The target is a nuclear transport factor 2 family protein from Thermoleophilia.

Target sequence: MGAHLDHIRSYYEALNTGDADLVASHFTDDATHFYTRLGPHRGREIADNAKWGVEVADGQWWMEHGIESGDEAVIEWTMTWRDPKSGEKRLNRGTEWFRLDADGKITEIRAYHHGDPKNPQGDLIGFDHEDRGYTMMKDWKPPR

Starting binder sequence: DDDISDDELREALAIIYIYLRDYMSRDDVRRLRNAYNAGDRDLLRRLVRRIMREYERYQRRRR

Here is the predicted structure of the unmutated complex.
């Protein structure tokens, strides 16, 4: 695991604490998080949105696998949360691309979410997630 | 004052976070997030009630 992947793992661990100051320490003040559903978040907004999800939905993010090259990295992630209506455990999977600066701070995140309503978790067809060591819903213990 | 319990407010905020943010204006998302982080419970209740009411009207129109 390279230094960039170590830093990104620390970022995912920070997300799960709900400590927005700790999360924000991982990226530059003007870092930008792009994703497929709504407009980007910049700087502190990234951390504040994560804190909201952790506190109200028991949201947690899991870094499953990653590769780094130069100032870029790509991660497979899993997110787990509680459905606010039913209380049931939920999970989905996706990928994020990162850019980092010369000091090792995150400057850009590009999140790619699965969008097929017939496969809401985004599990890969024919891939044995459990045997390959990915986070499974049965292994998630919500913090509350 | 209004009768929204802390548990009802938390549930509504989770519904907004999980289901509704993609359909809200950026200003509304920002105002709600800022009120949440500031602990401004009165503003939160007002924003949440308006957002949930707009969502209910949207659901009726889809029928």
């Amino acid at each position: 695991m390279g230094a960039h992947l170590d830093h990104i793992r620390s970022y995912y661990e920070a997300l799960n604490t709900g400590d927005a100051d700790l999360v924000a320490s991982h990226f530059t003040d003007d870092a930008t998080h792009f994703y497929t559903r709504l407009g980007p978040h910049r700087g502190r907004e990234i951390a504040d949105n994560a804190k909201w999800g952790v506190e109200v939905a028991d949201g947690q993010w899991w870094m499953e696998h990653g590769i780094e090259s130069g100032d870029e990295a790509v991660i497979e992630w899993t997110m787990t949360w509680r459905d606010p209506k039913s209380g049931e455990k939920r999970l989905n999977r996706g990928t994020e691309w990162f850019r980092l600066d010369a000091d090792g701070k995150i400057t850009e995140i590009r999140a790619y979410h699965h969008g097929d309503p017939k496969n809401p978790q985004g599990d890969l067809i024919g891939f044995d997630h459990e045997d390959r060591g990915y986070t499974m819903m049965k292994d998630w213990k919500p913090p509350r | 004052d209004d009768d929204i319990s802390d548990d009802e407010l938390r549930e509504a905020l989770a519904i907004i976070y999980i289901y509704l943010r993609d359909y809200m204006s950026r200003d509304d998302v920002r105002r709600l997030r800022n009120a949440y982080n500031a602990g401004d419970r009165d503003l939160l209740r007002r924003l949440v009630r308006r957002i949930m009411r707009e969502y209910e009207r949207y659901q009726r129109r889809r029928r």

All structures here were predicted, and every verdict on binding was computed from them rather than measured.

The first candidate carried Y17E in helix 1 of the binder, where Tyr17 lay against the target's Trp52 and Gly53. The substitution was expected to reduce affinity sharply, and the starting design remained the reference. No reliable bound arrangement emerged. Glutamate probably suited the site poorly because it replaced a broad ring with a charge that is costly to bury.

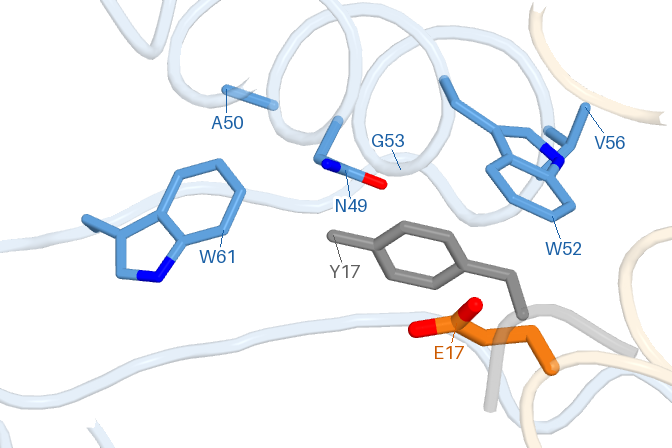
Y17E laid onto the earlier design's pose near target Trp52 and Gly53, with the old side chain gray, the new one orange and target residues blue. In every panel, a dashed line is a polar contact in that particular model; the text goes by what most predictions agree on, which may be fewer bonds.

In helix 2, R33Q replaced an arginine that formed a salt bridge with target Glu45 and touched Asp48, Asn49 and Trp52. Affinity was expected to stay about the same, so the reference was kept. Gln33 retained contact with Asp48 and Asn49 and hydrogen-bonded to the Asn49 backbone, while binder Ile15 reached target Lys85. Either the salt bridge contributed little or these gains made up for it.

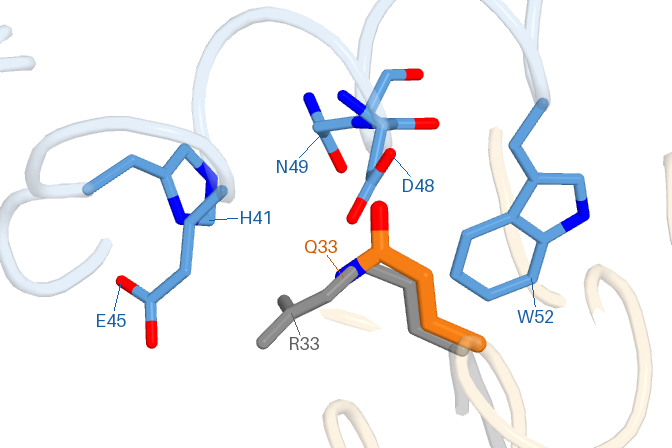
R33Q beside target Glu45, Asp48, Asn49 and Trp52.

The next candidate combined I18V, R33I and R49A. Binder Ile18 touched target Ala57, Trp81 and Pro84, Arg33 had its salt bridge and packing, and the binder's Arg49, in helix 3, had no steady contact. Together they were expected to enhance affinity, and all three entered the reference.

Val18 kept Trp81 and Pro84, Ile33 rested on Asp48, Asn49 and Trp52, and Ala49 stayed clear of the target. Elsewhere, binder Leu13 gained a backbone hydrogen bond to Trp52, and Tyr17 and Arg26 reached target Val56 and Pro40, respectively. Binder Arg10 lost both a salt bridge to target Asp58 and its proximity to the like-charged Arg144. The helices may have settled more snugly, but no single substitution could be credited.

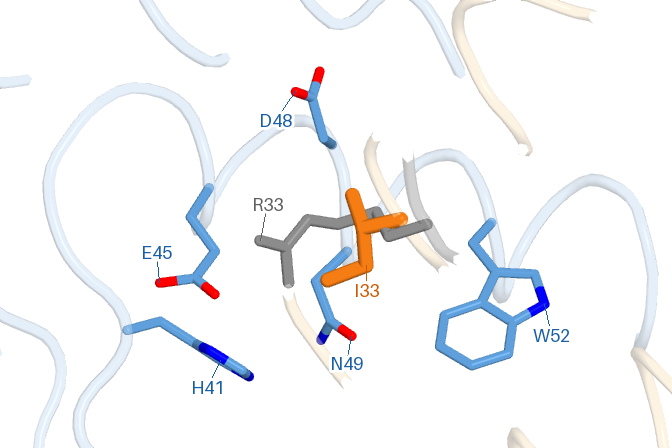
R33I among target His41, Glu45, Asp48, Asn49 and Trp52.

L13E altered the helix 1 leucine whose backbone now bonded to target Trp52. A large reduction in affinity was expected, with no dependable pose, and the reference stood. Glutamate could in principle make the same backbone bond, so the likelier problem was its charge near the target's nonpolar Trp52 and Val56.

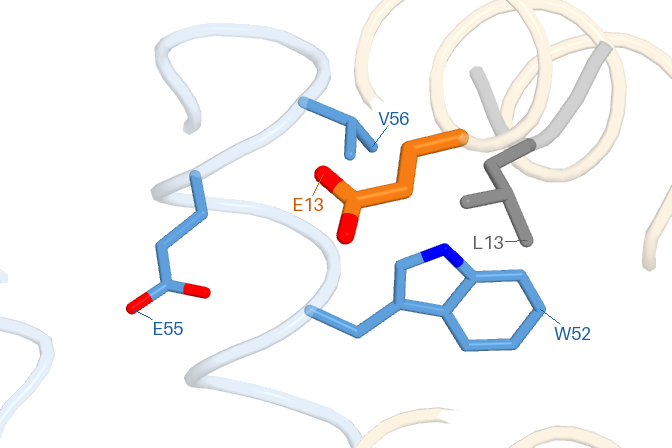
L13E laid onto the earlier design's pose near target Trp52, Glu55 and Val56.

A14L and I16V came together in helix 1, where Ala14 sat against target Val56 and Pro84, and Ile16 against Trp52. The pair was expected to reduce affinity greatly and was not kept. The binder could not be placed with confidence. Leucine may have overfilled a space suited to alanine, or valine may have given Trp52 too little support.

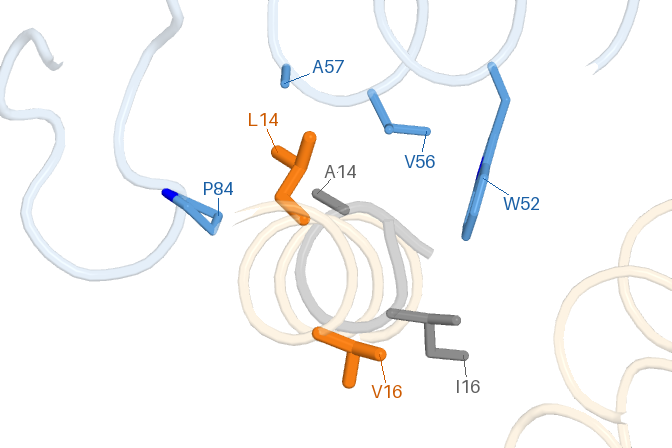
A14L and I16V with target Trp52, Val56, Ala57 and Pro84.

Another candidate paired Y17W with R26Q. Binder Tyr17 touched target Trp52, Gly53 and Val56, while Arg26, in helix 2, lay on target Gly39 and Pro40 and hydrogen-bonded to the Pro40 backbone. Enhanced affinity was expected, and this candidate became the reference.

Trp17 kept Trp52 and Gly53, reached the target's Trp61 and Met79, and hydrogen-bonded to both the backbone and side chain of its Asn49. Gln26 bonded to the Gly39 backbone, and binder Leu13 and Arg21 gained packing on target Trp52 and Leu38, respectively. An indole offers a wide nonpolar face plus a hydrogen-bond donor, a plausible fit for this site, although its effect was not separated from that of R26Q.

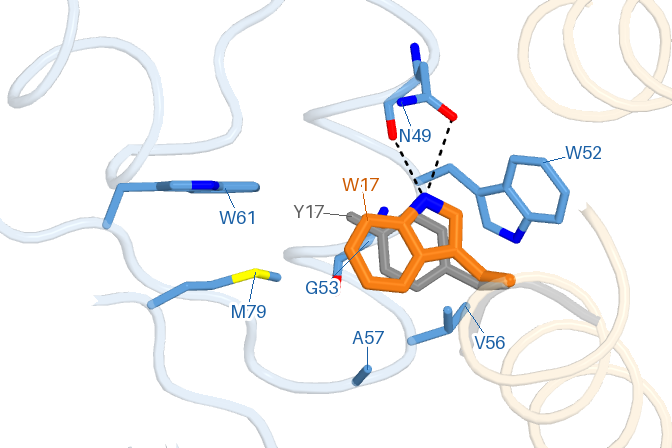
Y17W among target Asn49, Trp52, Gly53, Trp61 and Met79.

R30H changed a helix 2 arginine that lay against target Glu45 and formed a salt bridge with it. No appreciable change in affinity was expected, and the reference retained arginine. His30 touched and hydrogen-bonded to Glu45, which binder Ile33 now also contacted. A hydrogen bond apparently served about as well as an ion pair here.

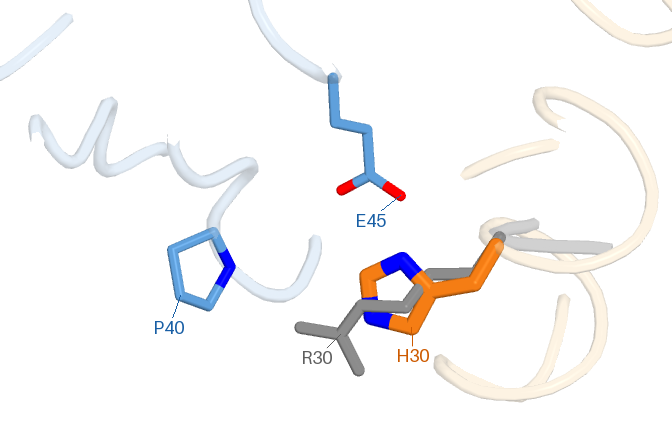
R30H near target Pro40 and Glu45.

R10K and Y36V were then tried together. Binder Arg10, in helix 1, hydrogen-bonded to the backbone of target Glu55 and touched Val56. Tyr36, in helix 2, hydrogen-bonded to Glu55 and covered Trp52, Glu55 and Val56. The combination was expected to reduce affinity and was dropped. Lys10 kept only Val56, Val36 kept only Trp52, and binder Gln26 lost its bond to target Gly39. Leaving Glu55 without either partner was a likely cause.

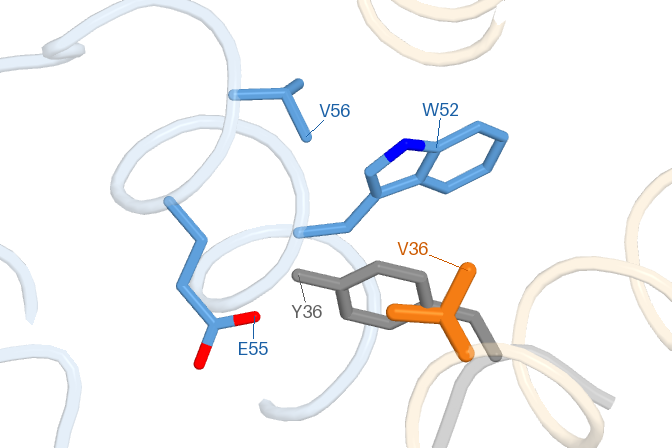
Y36V beside target Trp52, Glu55 and Val56.

R10K appeared again with I33S, changing the arginine bonded to target Glu55 and the isoleucine resting on target Asp48, Asn49 and Trp52. This time the expected reduction in affinity was large, and the reference was unchanged. Lys10 again touched only Val56, Ser33 reached only Trp52, and binder Tyr19 stopped packing on target Asp83. Since the preceding candidate shared R10K, shrinking position 33 appeared more costly than shrinking position 36, perhaps because serine left a gap against the target's helix.

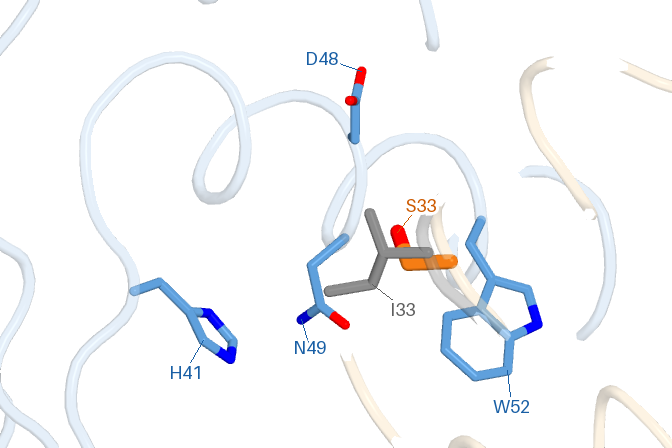
I33S near target Asp48, Asn49 and Trp52.

V18F enlarged the helix 1 residue that touched target Trp81 and Pro84. It was expected to reduce affinity substantially, so valine stayed. Phe18 contacted target Ala57, Met79 and Trp81 but left Pro84, and binder Tyr19 lost its packing on Asp83. Binder Arg10 regained its salt bridge to target Asp58, and Trp17 gained packing on target Asn49. Despite these additions, the ring may have pushed helix 1 off the target loop carrying Asp83 and Pro84, which valine and isoleucine had both reached.

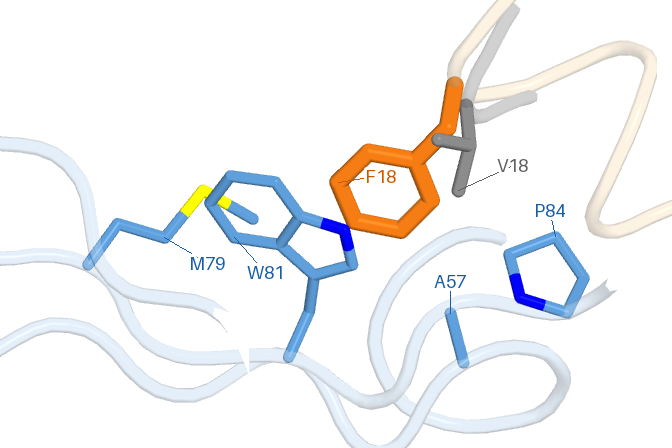
V18F among target Ala57, Met79, Trp81 and Pro84.

Y19F and I33V each trimmed a binder side chain. Tyr19, in helix 1, hydrogen-bonded to target Asp83 and lay along Asp83, Pro84 and Lys85, while Ile33 touched target Asp48, Asn49 and Trp52. Affinity was expected to fall steeply, and neither was adopted.

Lacking the hydroxyl, Phe19 held only Pro84, and Val33 no longer reached Asn49. Also gone were the backbone bond from binder Leu13 to target Trp52 and the packing of binder Arg21 and Asn37 on target Leu38 and Asp48. Two small deletions seemed to loosen both helices, though their shares were unknown.

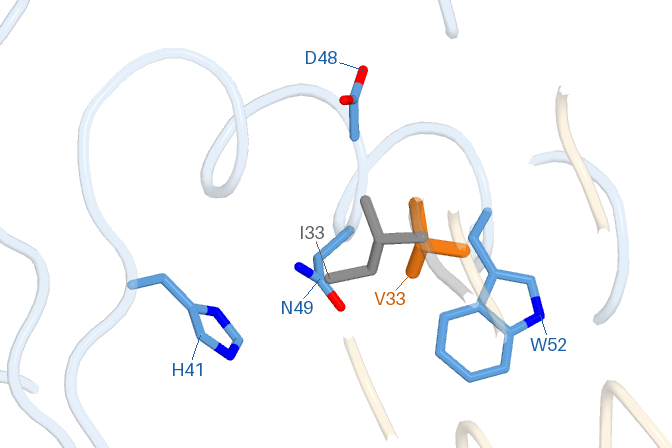
I33V near target Asp48, Asn49 and Trp52.

The following candidate carried R21Q, Y36V and L44Q. Binder Arg21, in helix 1, touched target Leu38 and Trp52 and hydrogen-bonded to target Asn49. Tyr36 spanned Trp52, Glu55 and Val56, and Leu44, in helix 3, had no steady target contact. Reduced affinity was expected, leaving the reference in place. Gln21 kept Leu38 and the hydrogen bond but lost Trp52, Val36 again touched only Trp52, and Gln44 remained outside the interface. The shorter side chains probably covered the target less well, although L44Q might also have disturbed the binder's fold.

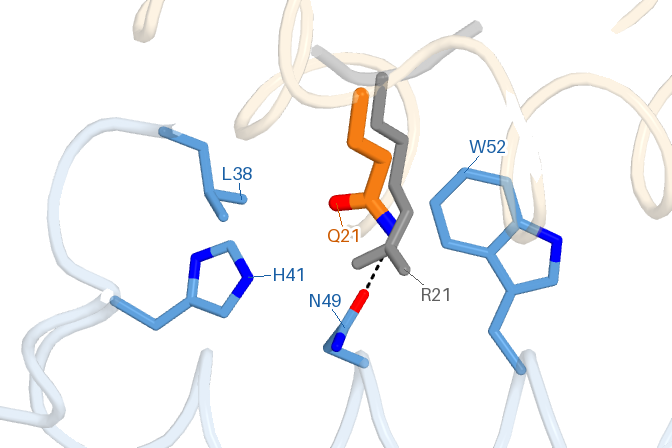
R21Q with target Leu38, Asn49 and Trp52.

R21H and R30V replaced two binder arginines, one contacting target Leu38, Asn49 and Trp52, the other paired with target Glu45. These too were expected to reduce affinity and were set aside. His21 kept only Leu38, and Val30 touched Glu45 without a polar bond. Position 21 may have needed arginine's reach, and valine could not supply the polar partner for Glu45 that both arginine and histidine had provided.

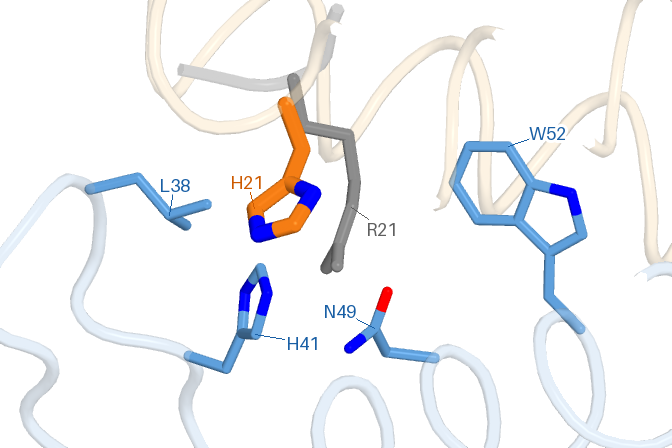
R21H with target Leu38, Asn49 and Trp52.

N37G removed the side chain of a helix 2 asparagine that rested on target Asp48. The substitution was expected to enhance affinity and was carried into the reference. Gly37 hardly grazed Asp48, but binder Ile33 gained target His41 and Glu45, and Tyr36 gained target Lys51. Although glycine usually destabilizes a helix, the room it freed may have let helix 2 sit closer to the target.

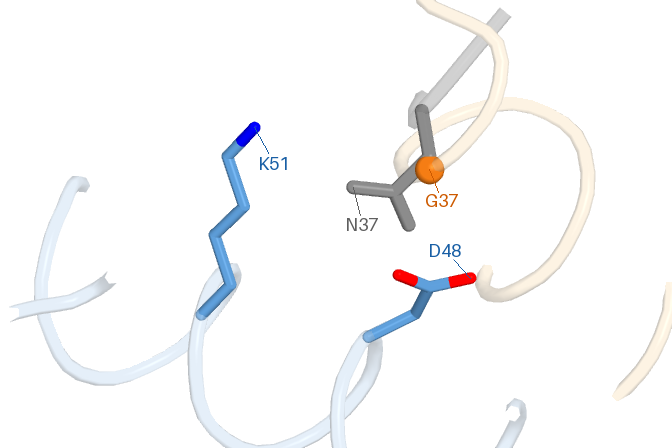
N37G near target Asp48 and Lys51.

A14G, W17T and I33H formed the next candidate. Binder Ala14 touched target Val56 and Pro84, Trp17 occupied the site between target Asn49 and Met79, and Ile33 contacted target His41, Glu45, Asp48, Asn49 and Trp52. The expected outcome was a severe reduction in affinity, and the reference was retained. No convincing pose was found. Threonine could hardly fill the space of an indole, but glycine's flexibility or histidine's shape could also have contributed.

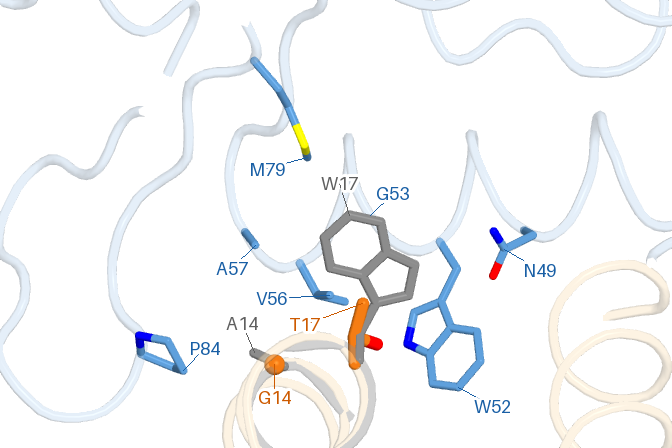
W17T and A14G laid onto the earlier design's pose near target Asn49, Trp52, Val56, Met79 and Pro84.

V29L lengthened a helix 2 residue that only brushed target His41. Affinity was expected to be essentially unchanged, and valine was kept. Leu29 packed against His41 and Trp52, while binder Trp17 lost its hydrogen bond to the side chain of target Asn49. The gain and the loss may have cancelled.

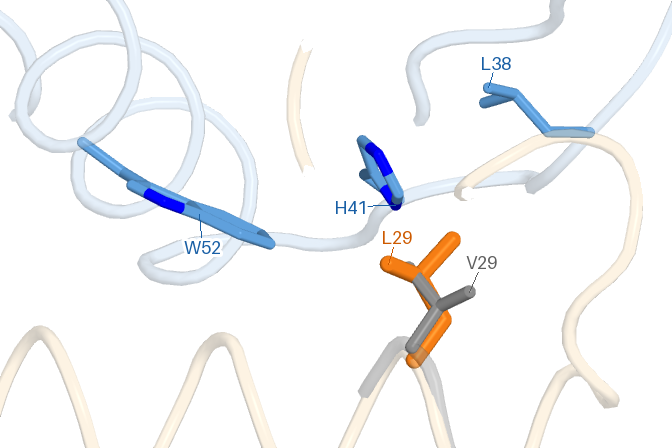
V29L beside target Leu38, His41 and Trp52.

With E11Y, a ring replaced a helix 1 glutamate that scarcely met target Pro84. This was expected neither to enhance nor to reduce affinity noticeably, so the reference stood. Tyr11 did lie against Pro84, but extra contact at what was probably the rim of the interface seemed to count for little.

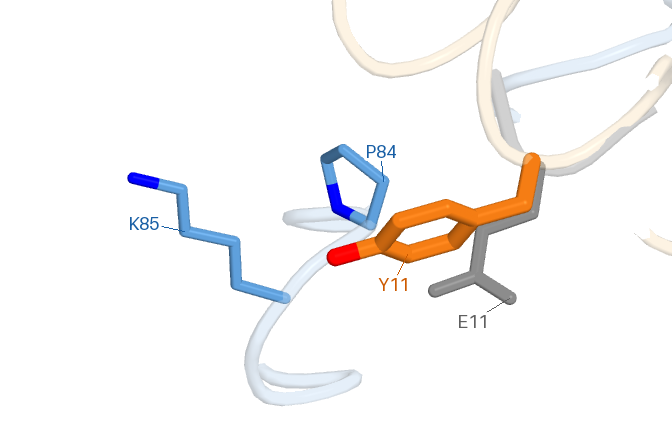
E11Y near target Pro84 and Lys85.

D22E was combined with Y36D. Binder Asp22, in helix 1, formed a salt bridge with the target's Arg37, while Tyr36 touched target Lys51, Trp52 and Glu55 and hydrogen-bonded to Glu55. The pair was expected to reduce affinity drastically and was discarded.

Glu22 preserved the salt bridge, whereas Asp36 lost the ring's contacts and placed a negative charge near Glu55. Binder Arg10 also came near the like-charged target Arg144, and Gln26 gained a bond to the backbone of target Pro40. Lost packing and repulsion at position 36 were the likeliest explanation, though Y36D was not tested alone.

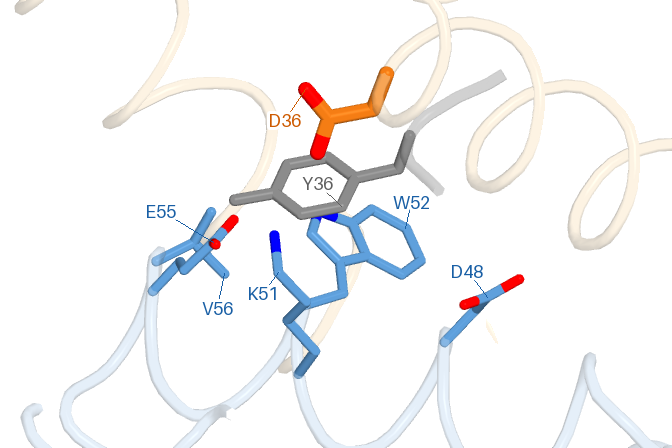
Y36D among target Asp48, Lys51, Trp52, Glu55 and Val56.

A14F, I15F and W17S all fell in helix 1. Binder Ala14 touched target Val56 and Pro84, Ile15 touched Pro84, and Trp17 held its hydrogen bonds to target Asn49 and its packing on Trp52, Gly53, Trp61 and Met79. A large reduction in affinity was expected, and none was kept. The bound arrangement could not be predicted reliably. Serine probably left the tryptophan's site empty, and the new rings may have crowded Pro84.

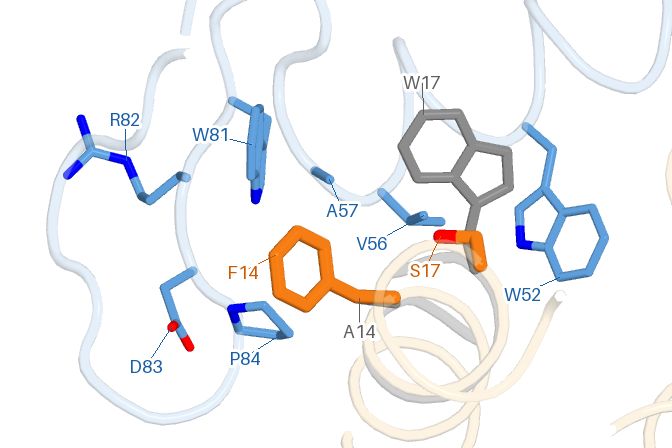
W17S and A14F laid onto the earlier design's pose near target Trp52, Val56, Trp81 and Pro84.

The best design overall was the reference established by N37G, carrying Y17W, I18V, R26Q, R33I, N37G and R49A. Its interface was predicted with confidence, and these substitutions together were expected to enhance affinity greatly over the starting design.

Final binder sequence: DDDISDDELREALAIIWVYLRDYMSQDDVRRLINAYGAGDRDLLRRLVARIMREYERYQRRRR

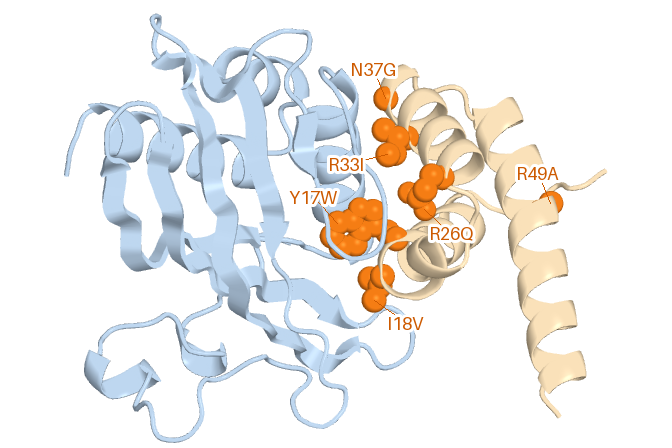
The final complex, with the target pale blue, the binder pale orange and the side chains that differ from the start shown as orange spheres.

Against this target, the predictions favored enclosing its Trp52 with binder Leu13, Ile16, Trp17, Arg21, Leu32, Ile33 and Tyr36. Position 17 suited a large aromatic residue, with tryptophan reaching target Trp61 and Met79 while bonding to Asn49. Beside target Pro84, the favored binder residues were compact, alanine at 14 and valine at 18. Along helix 2, the best models had isoleucine at 33 and glycine at 37.

Around this core, the favored designs kept polar partners in place: binder Arg10 and Tyr36 for target Glu55, Tyr19 for Asp83, Arg21 for Asn49, Asp22 for Arg37, Gln26 for the Gly39 backbone, and arginine or histidine at 30 for Glu45. Several of these preferences rested on combined substitutions or on contacts alone and were correspondingly less certain.

The predictions argued most directly against glutamate at binder positions 13 and 17 and phenylalanine at 18. Combinations that resized position 14, shortened 17, 21, 33 or 36, removed the Tyr19 hydroxyl or set an acid beside target Glu55 were also expected to reduce affinity, while added contact at positions 11 and 29 brought no predicted benefit.